Biochemist: The target is the RNA-binding protein KhpA from Bdellovibrio.

Target sequence: MESGGFVDDRMRLAQLLKNIVQEMTSCPGEVEVTFQSGEKTTVYHITVPEGFRGKLIGAQGRNITALRGIIGAMAGNHGFRAVIELVA

Starting minibinder sequence: MSLAVKKLIAAFIKIIKLLDGWIKKLKSGNPNSKNAKKAIKELKKEKNVFKKYEKAVKKSGDYKGFDKKEIKSIARAAAAND

The predicted pose of the binder on its target:
């Protein structure tokens, strides 16, 4: 019984996001990525400790901009929009 | 040539470059990490997809064979990197 479709793709992107952010920030705790799906747009919420946001954002926002780019492109390849929000 | 086609090719090139950057970053970090290995595998798969898109569009001069929703989402994602 295959359960393919949007839910699987959205979860895979969330897990990819978590893996990337975890490695990029070297956080001692677990990075949290949650998402909420609308019909065509999925919003991913990333939570990192305050002291590690700089590593996620990167110089001139280079890291977070690049991350938004690849996640958005991958979501587009799977037929939905992805928006990334950093939780304060 | 169509502005939309030019923008799409530029978007593919930009996305491929970003994917390569992340793959290199993960490889230079903790190469024994299971999470890093899984992420690299997924990123390589996506890089190959975008390479195929770039090659196809450059060859045909249009974007036939691509879902219009995918094209719009990819173009938007590439523009957000500016």
């Amino acid at each position: 019984m295959e359960s393919g479709g949007f839910v699987d793709d959205r979860m895979r992107l969330a897990q990819l996001l978590k893996n990337i952010v975890q490695e990029m920030t070297s956080c001692p705790g677990e990075v949290e990525v949650t998402f909420q799906s609308g019909e065509k747009t999925t919003v991913y919420h990333i939570t990192v400790p305050e002291g590690f946001r700089g590593k996620l954002i990167g110089a001139q926002g280079r890291n977070i901009t690049a991350l938004r780019g690849i996640i958005g492109a991958m979501a587009g390849n799977h037929g939905f929009r992805a928006v990334i929000e950093l939780v304060a | 040539m169509s502005l939309a086609v030019k923008k799409l090719i530029a978007a593919f090139i930009k996305i491929i470059k970003l994917l390569d950057g992340w793959i290199k970053k993960l490889k230079s970090g903790n190469p024994n990490s299971k999470n890093a290995k899984k992420a690299i595998k997924e990123l390589k798969k996506e890089k190959n997809v975008f390479k195929k898109y770039e090659k196809a569009v450059k060859k045909s001069g249009d974007y036939k064979g691509f879902d219009k929703k995918e094209i719009k989402s990819i173009a938007r994602a590439a523009a957000a990197n500016d």

Structural biologist: All the structures and binding outcomes here are predicted, not measured.

Biochemist: What does A39Q do in the binder's second helix?

Structural biologist: A39 only grazes target L16, N19 and I20. With glutamine, predicted binding is weaker, and the binder cannot be placed reliably. There may be too little room for a longer, polar side chain.

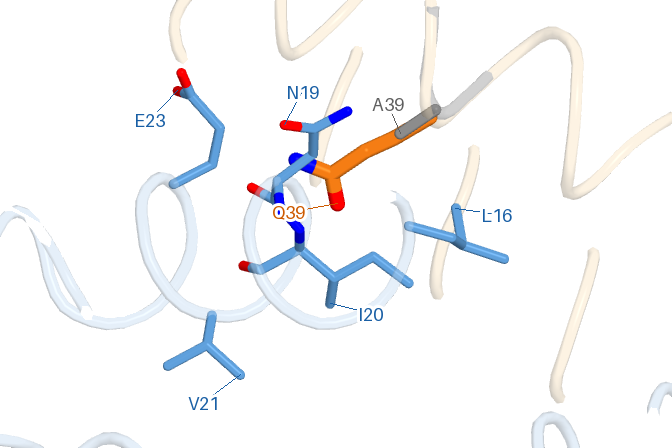
A39Q is overlaid on the earlier pose near target L16, N19, I20 and E23, with the old side chain gray, the new one orange and target residues blue. Throughout, dashed lines are the polar contacts of just the one model drawn; the discussion ignores those that don't recur across predictions.

Biochemist: And L19K, in the first helix?

Structural biologist: Binder L19 rests against target I70. This design is inferior by the score and has no dependable pose. Lysine probably brings a charge into a contact that suits a hydrocarbon.

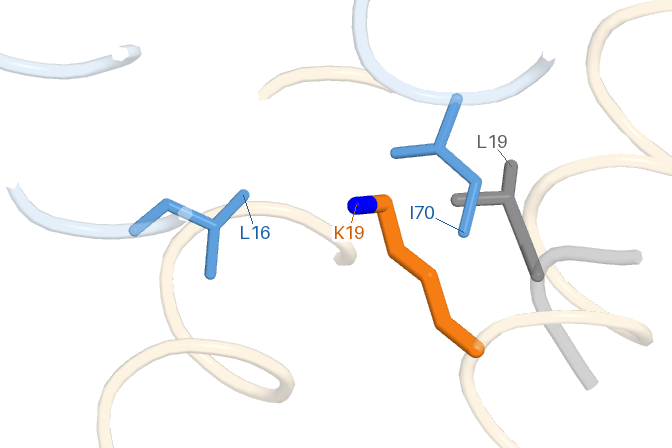
L19K is shown with target L16 and I70.

Biochemist: What about L26F and L43V together?

Structural biologist: L26, in the binder's first helix, meets target E23, while L43, in the second, meets target L16 and I20. Predicted binding is weaker, with no clear docking arrangement. Phenylalanine could crowd its site or valine could leave a gap, but their effects cannot be separated.

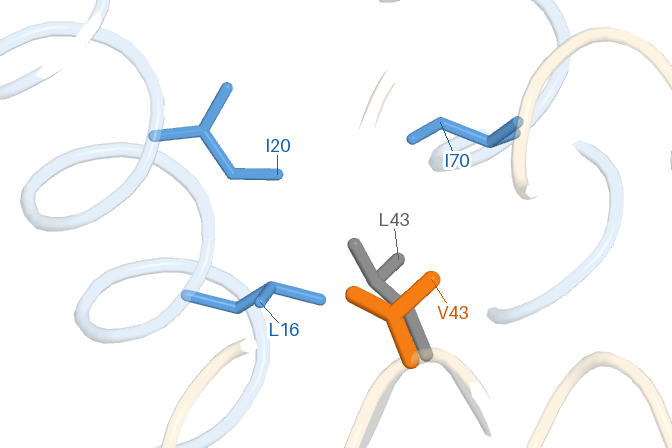
L43V is overlaid on the earlier pose beside target L16, I20 and I70.

Biochemist: How does R76P fare in the third helix?

Structural biologist: Binder R76 lies against target R81, although both are positive. Proline is inferior by the score, and the binder's placement becomes uncertain. It removes the like charge, but lacks a backbone amide hydrogen and may disrupt the helix.

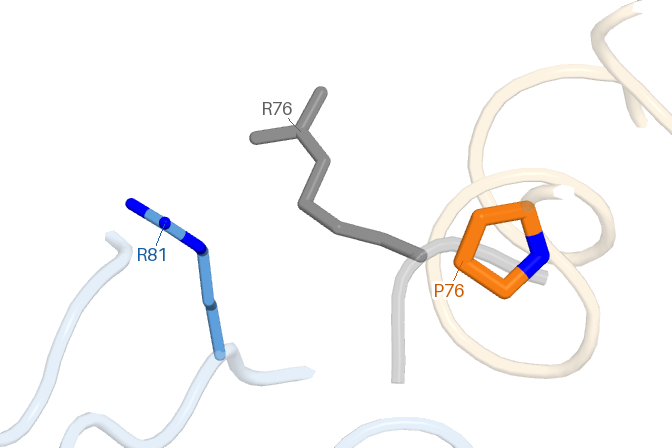
R76P is shown beside target R81.

Biochemist: What happens with E46L?

Structural biologist: E46, on the binder's second helix, contacts target M74. Leucine gives weaker predicted binding and no trustworthy pose. It might seem a natural partner for methionine, so the result suggests that glutamate's polar end contributes something.

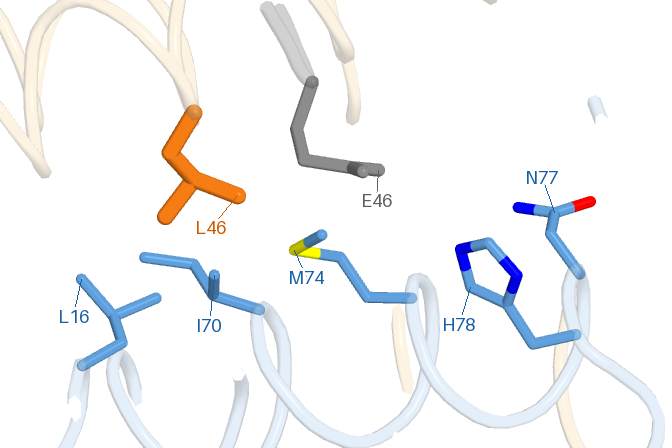
E46L appears among target L16, I70, M74, N77 and H78.

Biochemist: And F50M, a turn farther along?

Structural biologist: Binder F50 covers target A73. The design is inferior by the score, without a settled complex. A flexible methionine may cover that small residue less well than a broad, rigid ring.

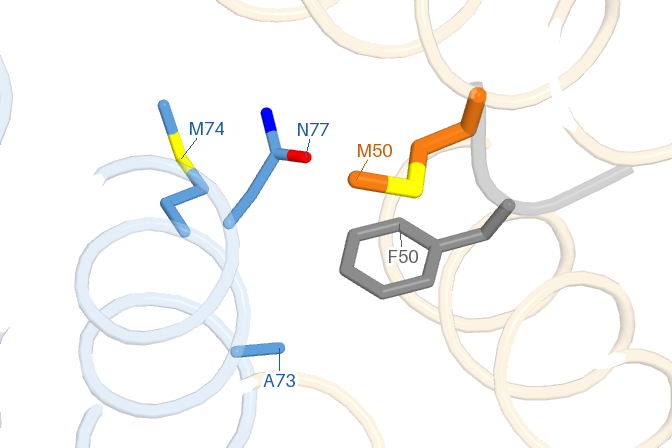
F50M is shown with target A73, M74 and N77.

Biochemist: What does A36S do?

Structural biologist: A36, early in the binder's second helix, sits against target E23. Predicted binding is weaker with serine, and no reliable pose emerges. Its hydroxyl may be costly to bury, and serine also favors helices less than alanine does.

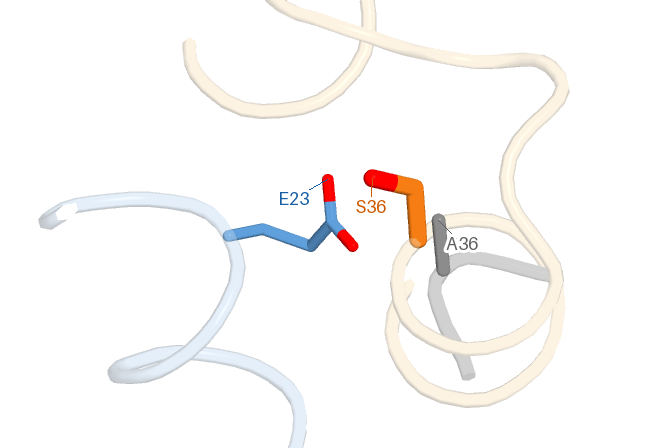
A36S is shown next to target E23.

Biochemist: How about I15H with I74F?

Structural biologist: I15, in the binder's first helix, touches target A73, while I74, in the third, has no consistent partner. The pair is inferior by the score and leaves the docking unresolved. Histidine may spoil a nonpolar contact, though the bulkier phenylalanine could equally be responsible.

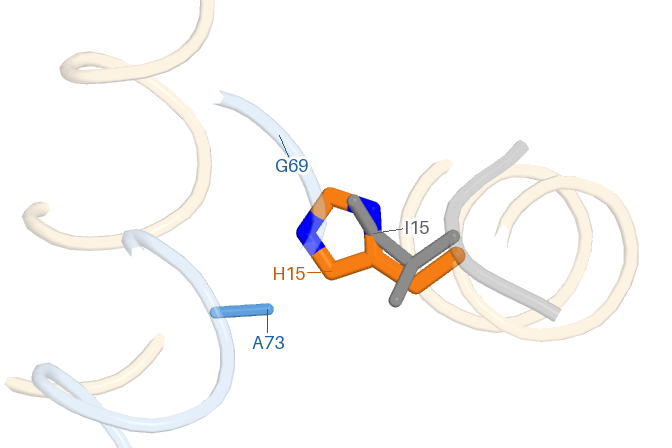
I15H appears with target G69 and A73.

Biochemist: What happens with K25Y?

Structural biologist: K25, in the binder's first helix, hydrogen-bonds to target N63. Predicted binding is stronger with tyrosine, so this design replaces the starting sequence as the baseline. Y25 lies against target M24, and a ring covering methionine plausibly offers more than a flexible lysine's hydrogen bond.

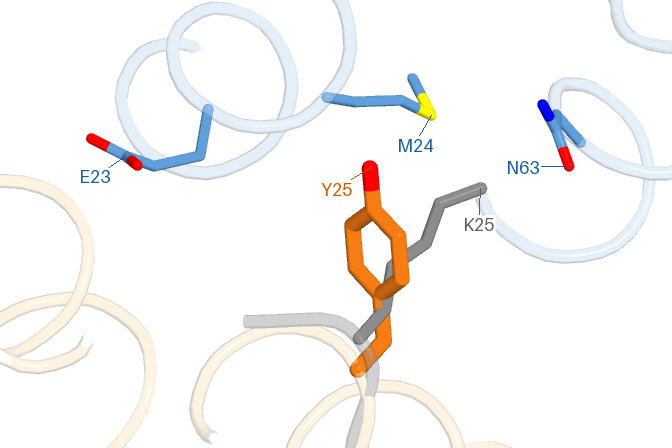
K25Y is shown with target E23, M24 and N63.

Biochemist: And N30Q on that baseline?

Structural biologist: N30, in a binder loop, brushes target E23. Glutamine is inferior by the score and makes no lasting target contact. Losing so faint a contact hardly explains the result, though asparagine may suit the loop's shape better.

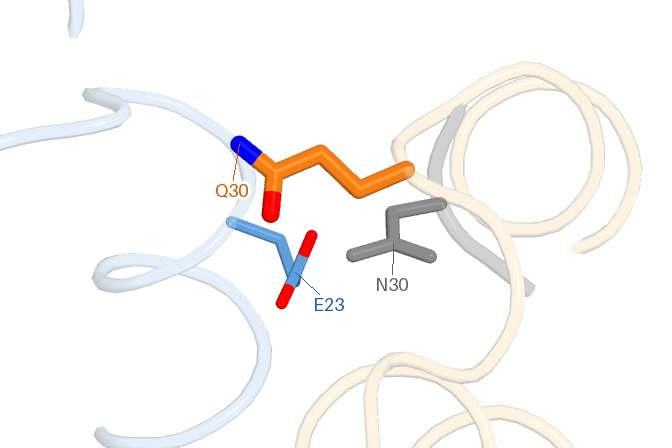
N30Q is shown near target E23.

Biochemist: What do L43N and A80M do together?

Structural biologist: Binder L43 nestles against target L16 and I20, and A80, in the binder's third helix, just reaches target T65. Predicted binding is far weaker, with no convincing pose. Putting a polar amide on that hydrophobic patch is a likely cause, but neither design that alters L43 changes it alone.

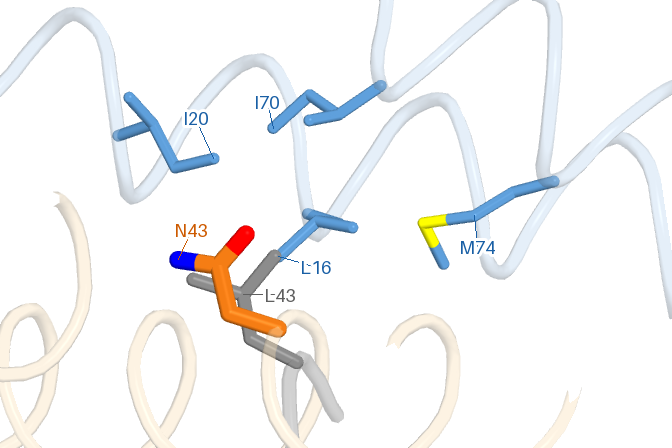
L43N is overlaid on the earlier pose among target L16, I20, I70 and M74.

Biochemist: How does R76K fare?

Structural biologist: In the baseline, binder R76 sits near the like charge of target R81. Lysine is inferior by the score. It has no persistent target contact, and binder S73 loses its contact with target G76. Since proline also falls short here, arginine's long side chain and flat tip may be useful despite the charge.

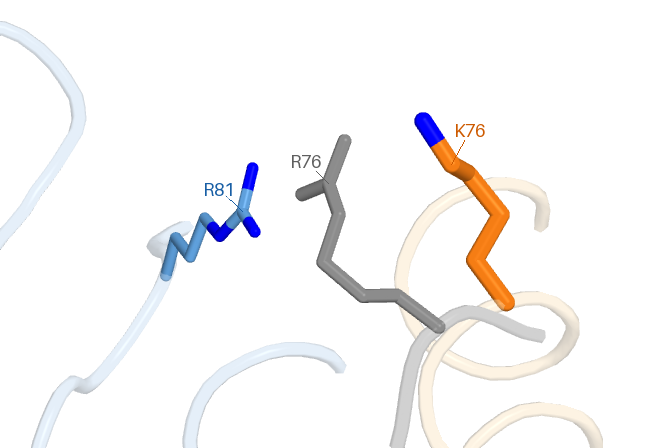
R76K is shown beside target R81.

Biochemist: What about F50K?

Structural biologist: This replaces the binder's ring over target A73. Predicted binding is far weaker, and the binder has no well-defined position. Together with the methionine result, this suggests that the site prefers an aromatic surface and tolerates a positive charge poorly.

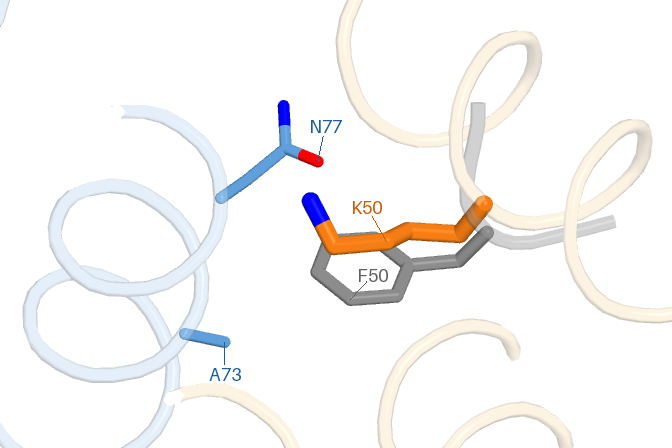
F50K appears with target A73 and N77.

Biochemist: And K38E, in the second helix?

Structural biologist: Binder K38 makes only glancing contact with target N19. Glutamate is superior by the score and joins Y25 in the baseline. E38 hydrogen-bonds to target N19, probably because its carboxylate is well placed to accept a bond from the amide.

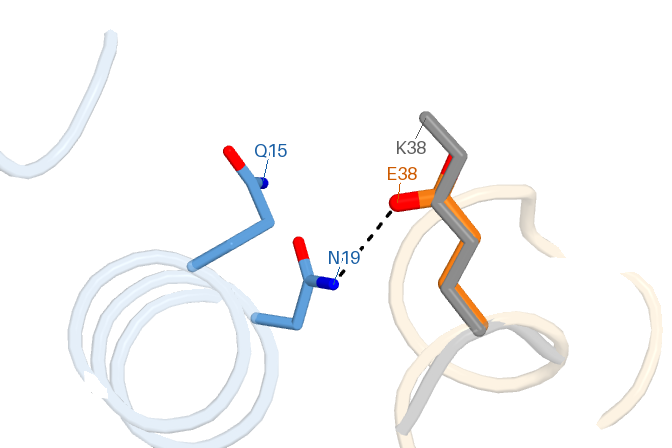
K38E is shown with target Q15 and N19.

Biochemist: What happens when G29L and K69I are combined?

Structural biologist: Neither G29, at the end of the binder's first helix, nor K69, in its third, holds a steady target contact in the baseline. Predicted binding is far stronger, and both changes carry forward.

L29 lightly touches target E23 and M24, and I69 rests on target N77. Binder E70 now contacts target G76 and G79, with a hydrogen bond between its backbone and that of G76, while binder N35 loses contact with target Q22. Leucine may steady the first helix and isoleucine may help seat the third, but neither can take the credit alone.

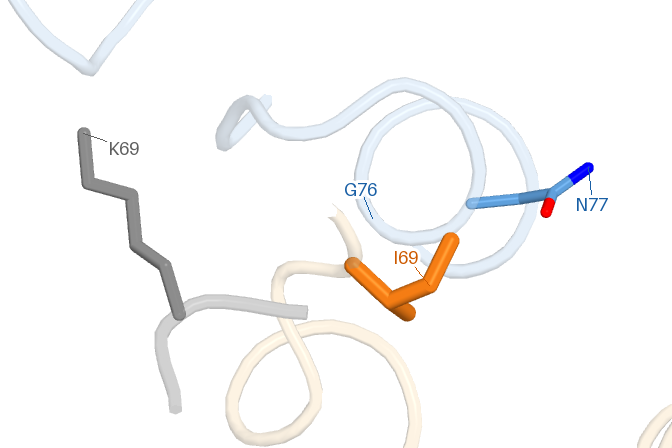
K69I is shown near target G76 and N77, with the old binder overlaid on the new pose.

Biochemist: What does E70L do next door?

Structural biologist: Binder E70 has that backbone bond and lies against target G76, G79 and F80. Leucine is superior by the score, making this the baseline.

L70 contacts target G76 and N77, without the backbone bond. Binder I69 shifts from target N77 to G79 and F80, and binder R76 settles against target R81. Meanwhile, binder F50 loses contact with target N77, and binder I74 with target G76. The neighboring nonpolar side chains may cover this helix end and loop better, though the gain could come from the wider rearrangement.

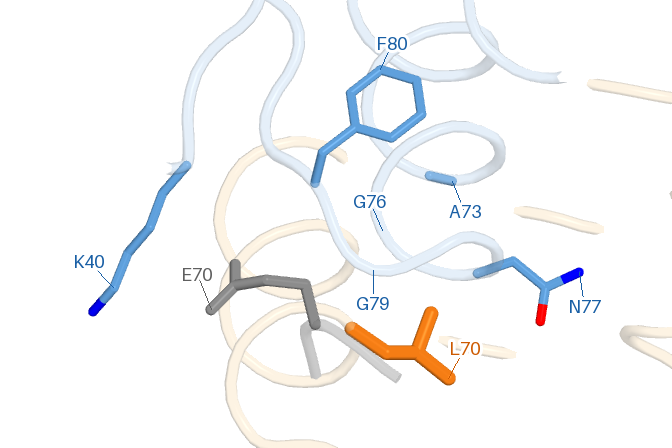
E70L appears among target K40, A73, G76, N77, G79 and F80.

Biochemist: How about Y63T?

Structural biologist: Y63 is in a binder loop with no regular target partner. Predicted binding is about the same, so the baseline keeps tyrosine. Threonine also stays off the target, which probably explains the indifference.

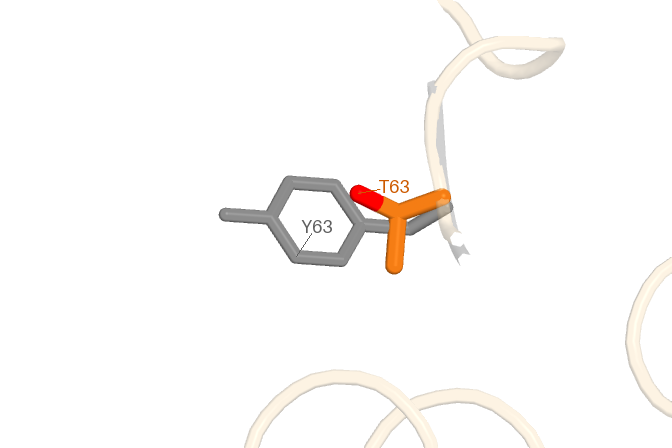
Y63T is shown with no target residue close enough to draw.

Biochemist: And K72E?

Structural biologist: K72, in the binder's third helix, has no sustained target contact. The design is roughly level by the score, and the change is not kept. E72 finds no partner either. Binder R76 stops packing against target R81, which suggests that this particular contact is dispensable.

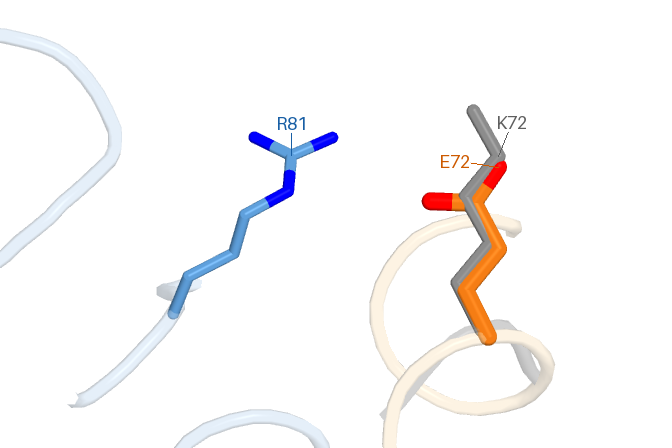
K72E is shown with target R81.

Biochemist: Which design comes out best overall?

Structural biologist: The one carrying K25Y, G29L, K38E, K69I and E70L. Its predicted binding is far stronger than the starting design's, and its interface is modelled with confidence.

Final sequence: MSLAVKKLIAAFIKIIKLLDGWIKYLKSLNPNSKNAKEAIKELKKEKNVFKKYEKAVKKSGDYKGFDKILIKSIARAAAAND

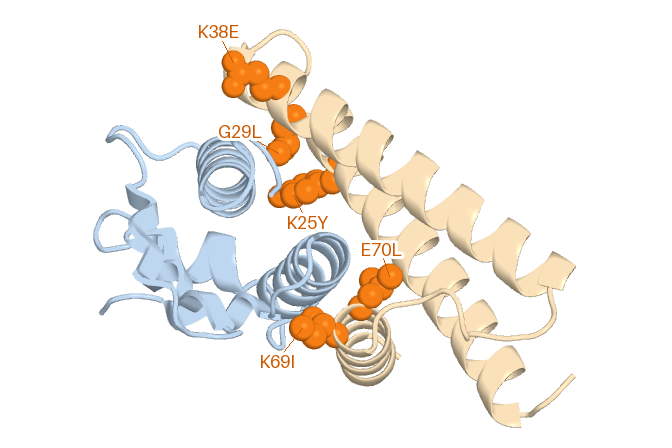
The whole final complex shows the target in pale blue and the binder in pale orange, with side chains that differ from the start as orange spheres.

Biochemist: So what does this target want from a binder?

Structural biologist: The predictions favor a hydrophobic center laid over the target's helices. Binder W22 reaches target I20, M24, A66, L67 and I70 and hydrogen-bonds to the backbone of A66, although no change tests it. Around it, binder I15 and F50 cover target A73, binder L19 meets target I70, and binder L43 meets target L16 and I20. Aromatic rings are favored at binder positions 25 and 50, and small alanines at 36 and 39. Nonpolar I69 and L70 on the binder extend the interface over the target's G76 to F80 stretch, with the evidence for I69 shared with L29.

Polar partners complete the modelled interface. Binder E38 hydrogen-bonds to target N19, binder S33 to target E23, and binder E46 and Y53 to target N77, while binder E42 forms a salt bridge with target R12. Of these binder positions, only 38 and 46 are tested, and both favor glutamate.

The predictions argue against lysine at binder positions 19 and 50 and, less certainly, against polar replacements at 15 and 43. They also favor keeping binder N30 over glutamine, and R76 over lysine or proline, even beside a like charge on the target.